The target is an LLM class flavin-dependent oxidoreductase from Pseudomonadota.

Target sequence: MELGLFTQPVHRAEKPWATALAEDRESVLLAEKLGFSEVWIGEHFSTKAEQIPSPLMFLASLIEQTSTIRFATGVINLPYHHPVIVAAETAQFDQMSGGRLILGFGPGGLMSDAELFGMEDMPERYRVAMESIDIILALWNAEAPLRFDGEYFPMTLERRVWLSHGVGRMAQTFQKPHPPVALAMVGPGGQTAETIAERDFIPISANFVPVSNLVAQWQSYAQTRERLGKIADPSIWRVCRNVLVTDSDAQAQDILADPDGTFAYYYRYIRGVRQIEEFREHQDKPLPELNALLEVDVALEESVIAGSLASVQERLVDLVDQLGPFGTLVMVGQDWDDPVMWPTSMRRMAEEVMPVLTQHADQLK

Starting minibinder sequence: RTPVERLAAISGNPELAMYGAFFLVLVATDDQLDDMADVVIDAREENKDKLADTDFYNDALGTVKAYRASR

Backbone model:
């Protein structure tokens, strides 16, 4: 079982952007040093709290400082990009990194981005995203003549071609037939899990969904794989969770109960930004009043795997018992006021928790 | 407001209903989960003729039902 890092990132809005970017870079460098297999970086355009508009640009700055960690987009929001540019830039990154790229794609989940880009109809964003994936897959390593009769991106390259001199030869990927493609699962199965299963994509499960959704997602994926005569190999499944190893269970409880603390900020932000129209008239309220409006404090304690080393190990073993031996546990990063606590938790996860979890998962196989 | 009332307030928007269900199930009683399923069913029916209504509402309803069954 592998250990990964995911970050949106979510930072306090007051933090200077250069500081936030430096902290995010240091988190990735630490993850490699500790033996994390992969890092997933989010993409957002309209919020100071999530300040990476280009995960590829951010991750490219880390290629020469790293040697083994895989770089993943979690995710590129395809409706906000032209698929020719995405195909070209992702192929370039794949070459530059020597094949350390995993491509998470999606339709966009931040409603303020959807408003900013004039694409608030989610079913349309989903259709745009699916058409973009088809075009990107067809463009990688391709040669003219090219014709796409898409609803959103009709295009051709049939006349301005000089193949002997490279004109009409599209961007070449390092990985063959292409970099792995991942889609995020948030619902309890359904169309996305079936699409992942049908198209041989990588399933990655979001951190903010109930475990009951994770169980249902895998059931839908596995049943679809079986229907198609394909193997449902759990080694490709990425499961994201917020995890914190503290010195004691009491310390963890104090951290989670702090209404001004890091976890309260993270979950209030994640829930609040998705309910922003409901909050519009209350956005200037102090944090304790916002907590009461969101009713999030009890739910916060249930959604985070936090505690002493022994308690975190027990809860993660129980998670593996519920889900089966999935391939990668992905820790969700967040903004920390204490620069020692989070790096210490990452180290304890890598060095103390993951060996126990891997041994347990191997016994279930 | 209760988890049922909060879900009802946002259920007119299919995407908000889905994301709201992810968090609101965590703080709902068993009876509230049953009522939340009804809220989603009613919202899905009210929006069945719209392009936006089926997959998001199905995910919201599936979330409530999967969580309820896990209890």

Nothing here is measured: all structures and effects on binding come from a model.

Binder L26, in helix 2, only grazes target R271 and E302, while binder D53, in helix 4, has no steady partner on the target. How does a design with L26P and D53Y compare with the start?

Prediction: It ranks better and becomes the current lead, carrying both mutations forward. P26 lightly touches target E302, and Y53 just reaches target D121. Elsewhere, binder R6, L16 and F22 gain packing against target E295, E278 and P210, respectively. Binder R1 and E15 lose their salt bridges to target E278 and R125, and L16 leaves target M111. The benefit may lie in this rearrangement, and neither mutation can be credited alone.

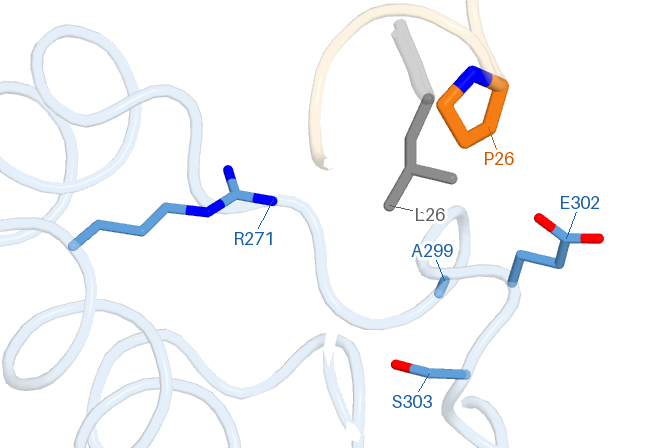
L26P beside target R271, A299, E302 and S303, with the old side chain gray, the new one orange and target residues blue. Throughout, dashed lines are the polar contacts of just the one model drawn; the description keeps to bonds found in a majority of the models.

In binder helix 2, Y19 rests against target F208 and R274, and L24 makes no lasting target contact. What follows from Y19V with L24K?

Prediction: The calculation strongly disfavors the pair, and the lead stands. The binder cannot be placed reliably, so no new contacts can be read. Valine probably lacks the ring's reach, and lysine may disturb the binder's own packing, but the effects cannot be separated.

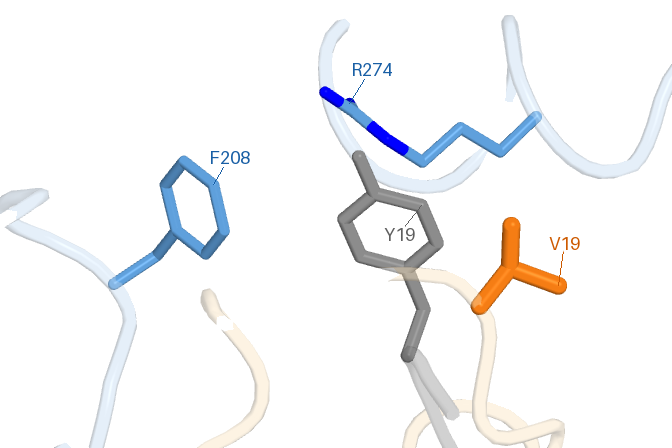
Y19V overlaid on the earlier pose, with target F208 and R274.

Binder A66, in helix 4, sits against target S212. What does A66E do?

Prediction: Predicted affinity decreases sharply, no dependable binding mode emerges, and alanine stays. A spot that suits a methyl group may have no room for a long, charged side chain.

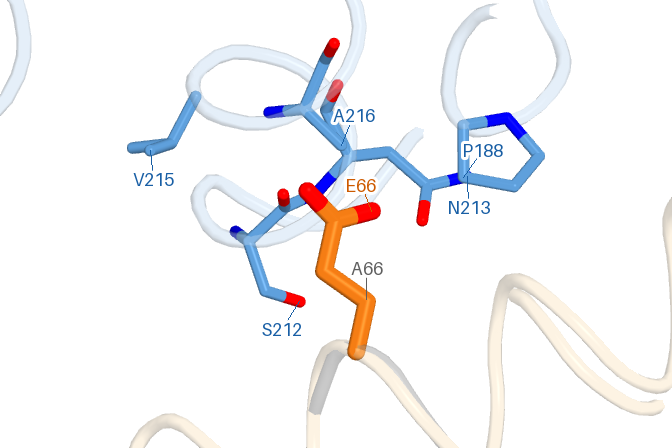
A66E overlaid on the earlier pose, near target S212, N213 and A216.

Also in helix 4, binder G62 brushes target P188. How does G62N fare?

Prediction: This design ranks far below the current lead and is dropped. Its placement is uncertain, and the faint original contact explains little. Perhaps the absence of a side chain lets the helix lie close to the target loop.

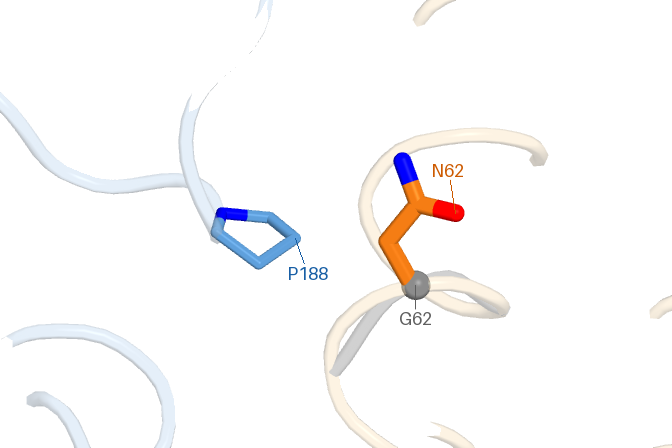
G62N superimposed on the earlier pose, with target P188.

Binder F23, in helix 2, leans on target F208 and R271, while its neighbor L24 has no steady target contact. What is the effect of F23M with L24P?

Prediction: The modelled interaction gets much weaker, with no trustworthy pose, and neither mutation is kept. Methionine gives up a flat aromatic face, and proline removes a backbone hydrogen-bond donor within the helix. Either could be responsible, although the lead's P26 shows that this helix can accept proline at another position.

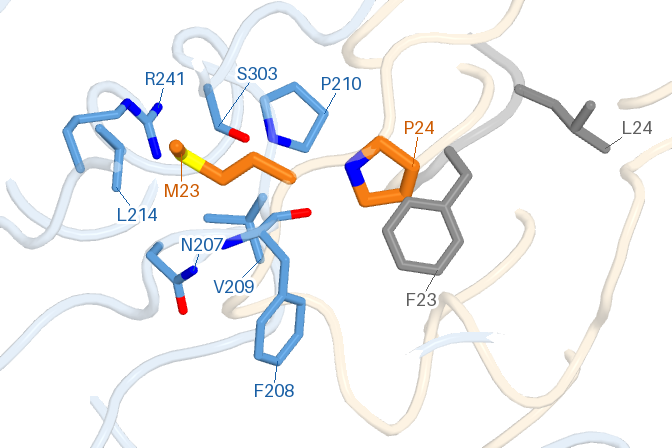
F23M and L24P on the earlier pose, with target residues including F208, V209 and P210.

Binder L16, in helix 2, contacts target R274 and E278, and binder A52, in a loop, contacts target P123. Where does a design with L16K and A52L rank?

Prediction: It ranks far higher, and both mutations enter the lead. K16 forms salt bridges with target E277 and E278 while still packing against E278, and L52 lies against target R127. The pose shifts: binder R6 hydrogen-bonds to target Q275, and binder P14 and E15 meet target P123 and M111. Binder R6, F22 and F23 lose their packing with target E295, P210 and F208, respectively. A positive charge beside neighboring glutamates is a plausible source of the gain, though this design does not isolate it.

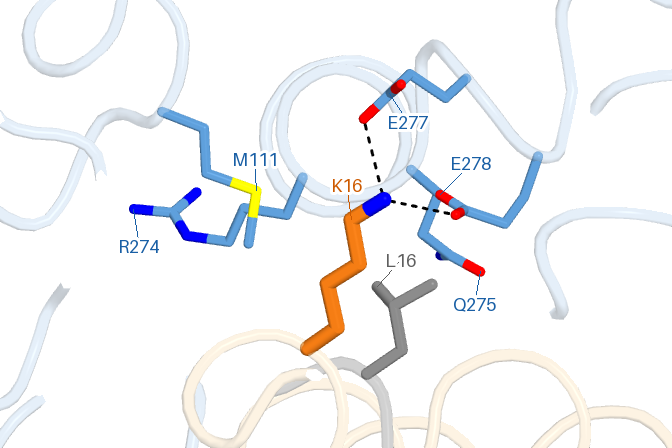
L16K with target M111, R274, Q275, E277 and E278.

Binder loop residue L51 touches target R127. Binder Y53 now hydrogen-bonds to target D121 and lies against both D121 and P123. What happens with L51W and Y53R?

Prediction: A large drop in predicted affinity leaves the lead unchanged, and the model finds no convincing pose. Arginine may lose the ring's fit and be repelled by target R127, or tryptophan may be too bulky for the loop.

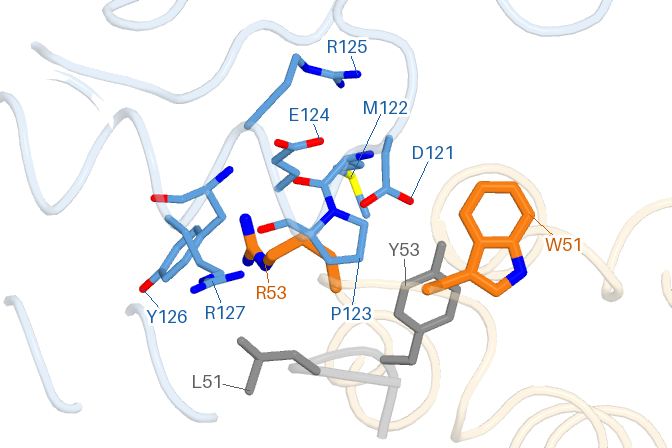
Y53R and L51W overlaid on the earlier pose, along target D121 through R127.

In helix 4, binder Y67 rests on target P210 and hydrogen-bonds to target E302. How does the calculation treat Y67F?

Prediction: It is heavily disfavored, with no reliable placement, so tyrosine remains. Only the hydroxyl is removed, which suggests that its bond to the target carboxylate, or its polarity at this spot, matters to the current lead.

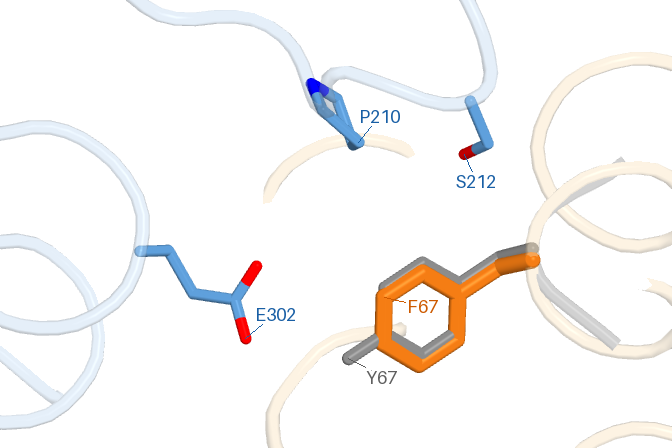
Y67F on the earlier pose, with target P210, S212 and E302.

Binder E15 forms a salt bridge with target R125 and touches target M111 and M122. Farther along helix 2, V27 meets target E295 and V298. What comes of E15T with V27N?

Prediction: The design ranks much worse and is set aside, its contacts unresolved. Threonine cannot supply the salt bridge, and asparagine puts a polar amide beside a target valine. Either change might account for the loss.

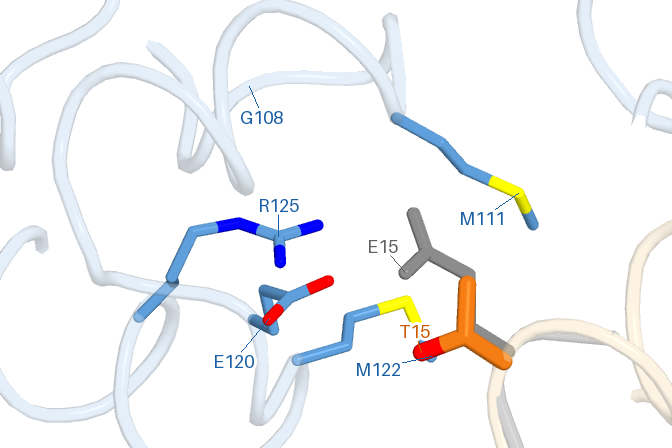
E15T superimposed on the earlier pose, near target M111, M122 and R125.

Binder R6, in helix 1, hydrogen-bonds to target Q275 and pairs its charge with target E295, while binder A66 still adjoins target S212. How do R6Q and A66T perform together?

Prediction: The modelled interaction is far weaker and lacks a well-defined pose, so the lead holds. Glutamine forfeits the salt bridge, and branched threonine suits a helix less than alanine does. Crowding at position 66 would also fit A66E, but R6Q could contribute just as much.

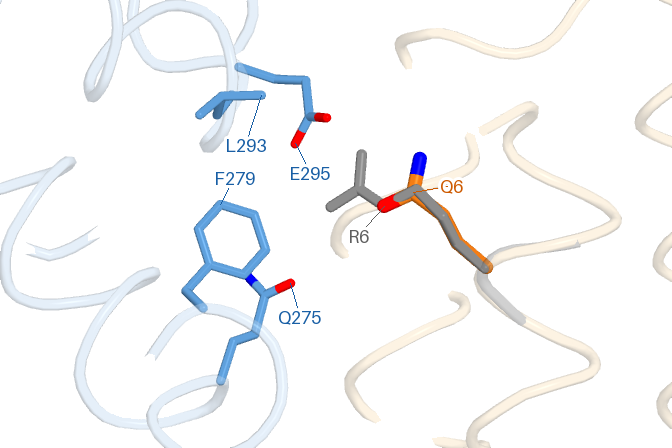
R6Q overlaid on the earlier pose, with target Q275, F279, L293 and E295.

Binder L52, in the loop, lies against target R127. What does L52G change?

Prediction: Predicted affinity increases, and G52 joins the lead. Glycine only skims target P123 and R127, but binder L51 gains a backbone hydrogen bond to R127, while binder R6 loses its bond to target Q275. Glycine's flexibility probably lets the loop settle into the new bond. The result also hints that the earlier paired gain did not depend on leucine's bulk.

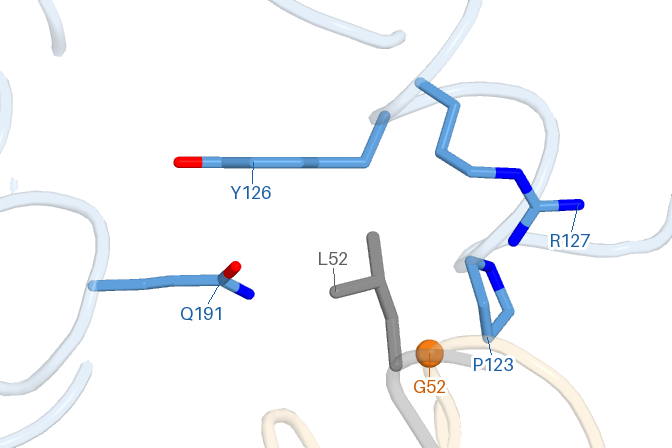
L52G with target P123, Y126, R127 and Q191.

Binder Y19 now hydrogen-bonds to the backbone of target G109 and contacts target M111 and R274. How does Y19W compare?

Prediction: The ranking is essentially unchanged, and the lead keeps tyrosine. W19 sits against target V186, F208 and R274, so new hydrophobic contact may offset what is lost at G109 and M111. Either large aromatic side chain appears to serve.

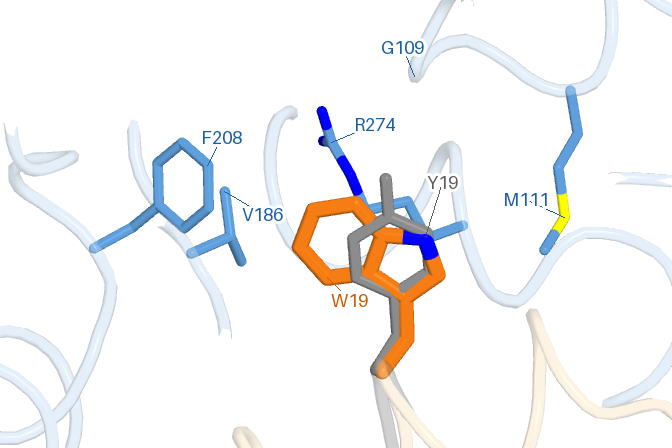
Y19W among target G109, M111, V186, F208 and R274.

In helix 2, binder F22 covers target V186, G187 and V209, and binder P26 now nestles against target V298 and E302. What results from F22Y with P26K?

Prediction: The pair ranks far lower and is not carried forward. Y22 retains target V186 and G187 and hydrogen-bonds to the G187 backbone, but loses V209. K26 merely grazes target S303. Binder M18 also parts from target M122, and binder Y19 from target G109 and M111. The added hydrogen bond apparently cannot repay the lost contacts, whichever mutation causes their loss.

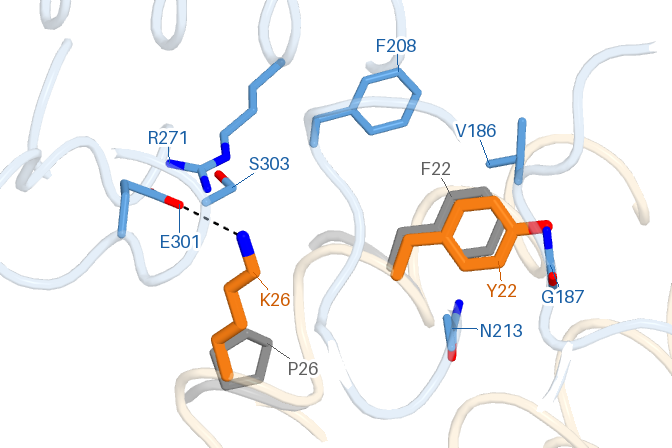
F22Y and P26K with target residues including V186, G187, R271 and S303.

With binder F22 still against target V186, G187 and V209, what is the effect of F22I?

Prediction: The calculation favors it, and I22 passes into the lead. Isoleucine contacts target V186 and V209 but not G187, and binder Y19 loses its hydrogen bond to target G109. The contacts alone do not explain the gain, though a compact aliphatic group may fit the valines more comfortably than a ring.

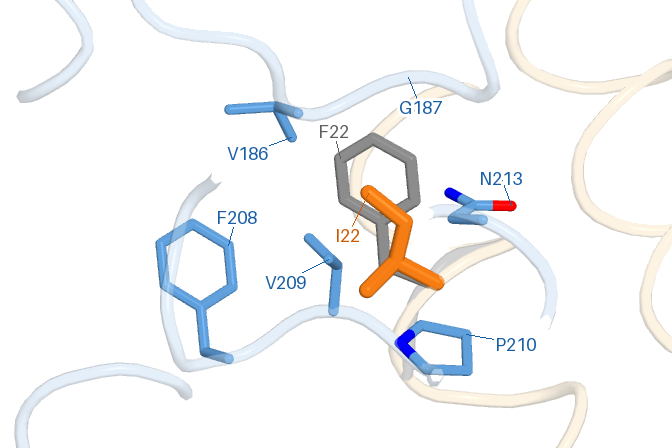
F22I near target V186, G187, F208 and V209.

Binder L51 both packs against target R127 and makes a backbone hydrogen bond to it. Where does L51P rank?

Prediction: It comes out about level with the current lead, which keeps leucine. P51 preserves the hydrogen bond without the packing, suggesting that the backbone matters more here than the leucine side chain.

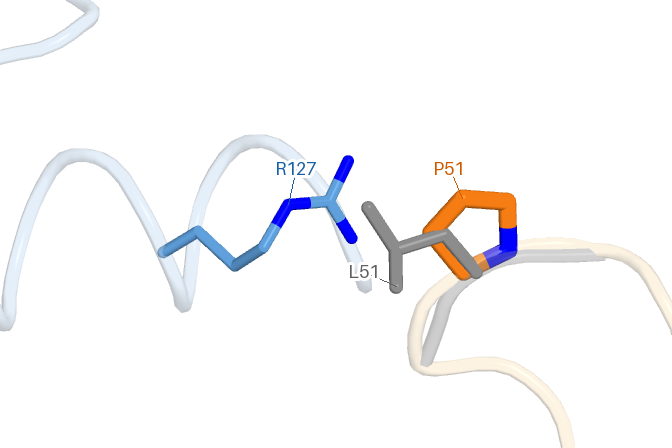
L51P beside target R127.

The best design overall carries L16K, F22I, L26P, A52G and D53Y. It ranks far better than the start, and its interface is predicted with confidence.

Final sequence: RTPVERLAAISGNPEKAMYGAIFLVPVATDDQLDDMADVVIDAREENKDKLGYTDFYNDALGTVKAYRASR

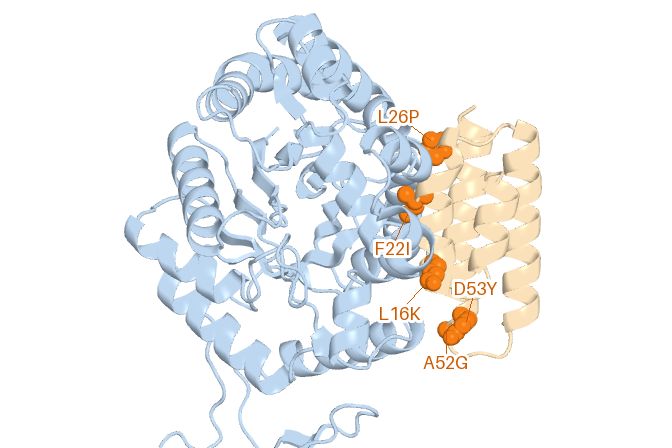
The whole final complex, with the target pale blue, the binder pale orange and side chains that differ from the start as orange spheres.

The predictions favor a binder whose helix 2 combines nonpolar packing with matched charges. Binder position 19 takes a large aromatic, tyrosine or tryptophan, against target F208 and R274, and position 22 does best with isoleucine against target V186 and V209. Binder F23 lies along target R271, R274 and Q275, while P26 and V27 cover target V298. Near the start of the helix, acidic E15 faces target R125 and basic K16 faces target E277 and E278, and R6 from helix 1 pairs with target E295. Of these positions, only 19 and 22 are tested by single mutations, so the other preferences are less certain.

In the binder loop, the calculation favors glycine at 52 and a backbone hydrogen bond from 51 to target R127. In helix 4, the best design sets aromatic Y53 and F56 around target P123, hydrogen-bonds T63 to target N213, and keeps small residues at 62 and 66 and tyrosine at 67.

The clearest things to avoid, by these predictions, are larger polar side chains at binder 62 or 66 and removal of the Y67 hydroxyl. Paired mutations that give up the ring at 19, 23 or 53, or the charge at 6 or 15, are also strongly disfavored, as is tyrosine at 22 combined with lysine at 26.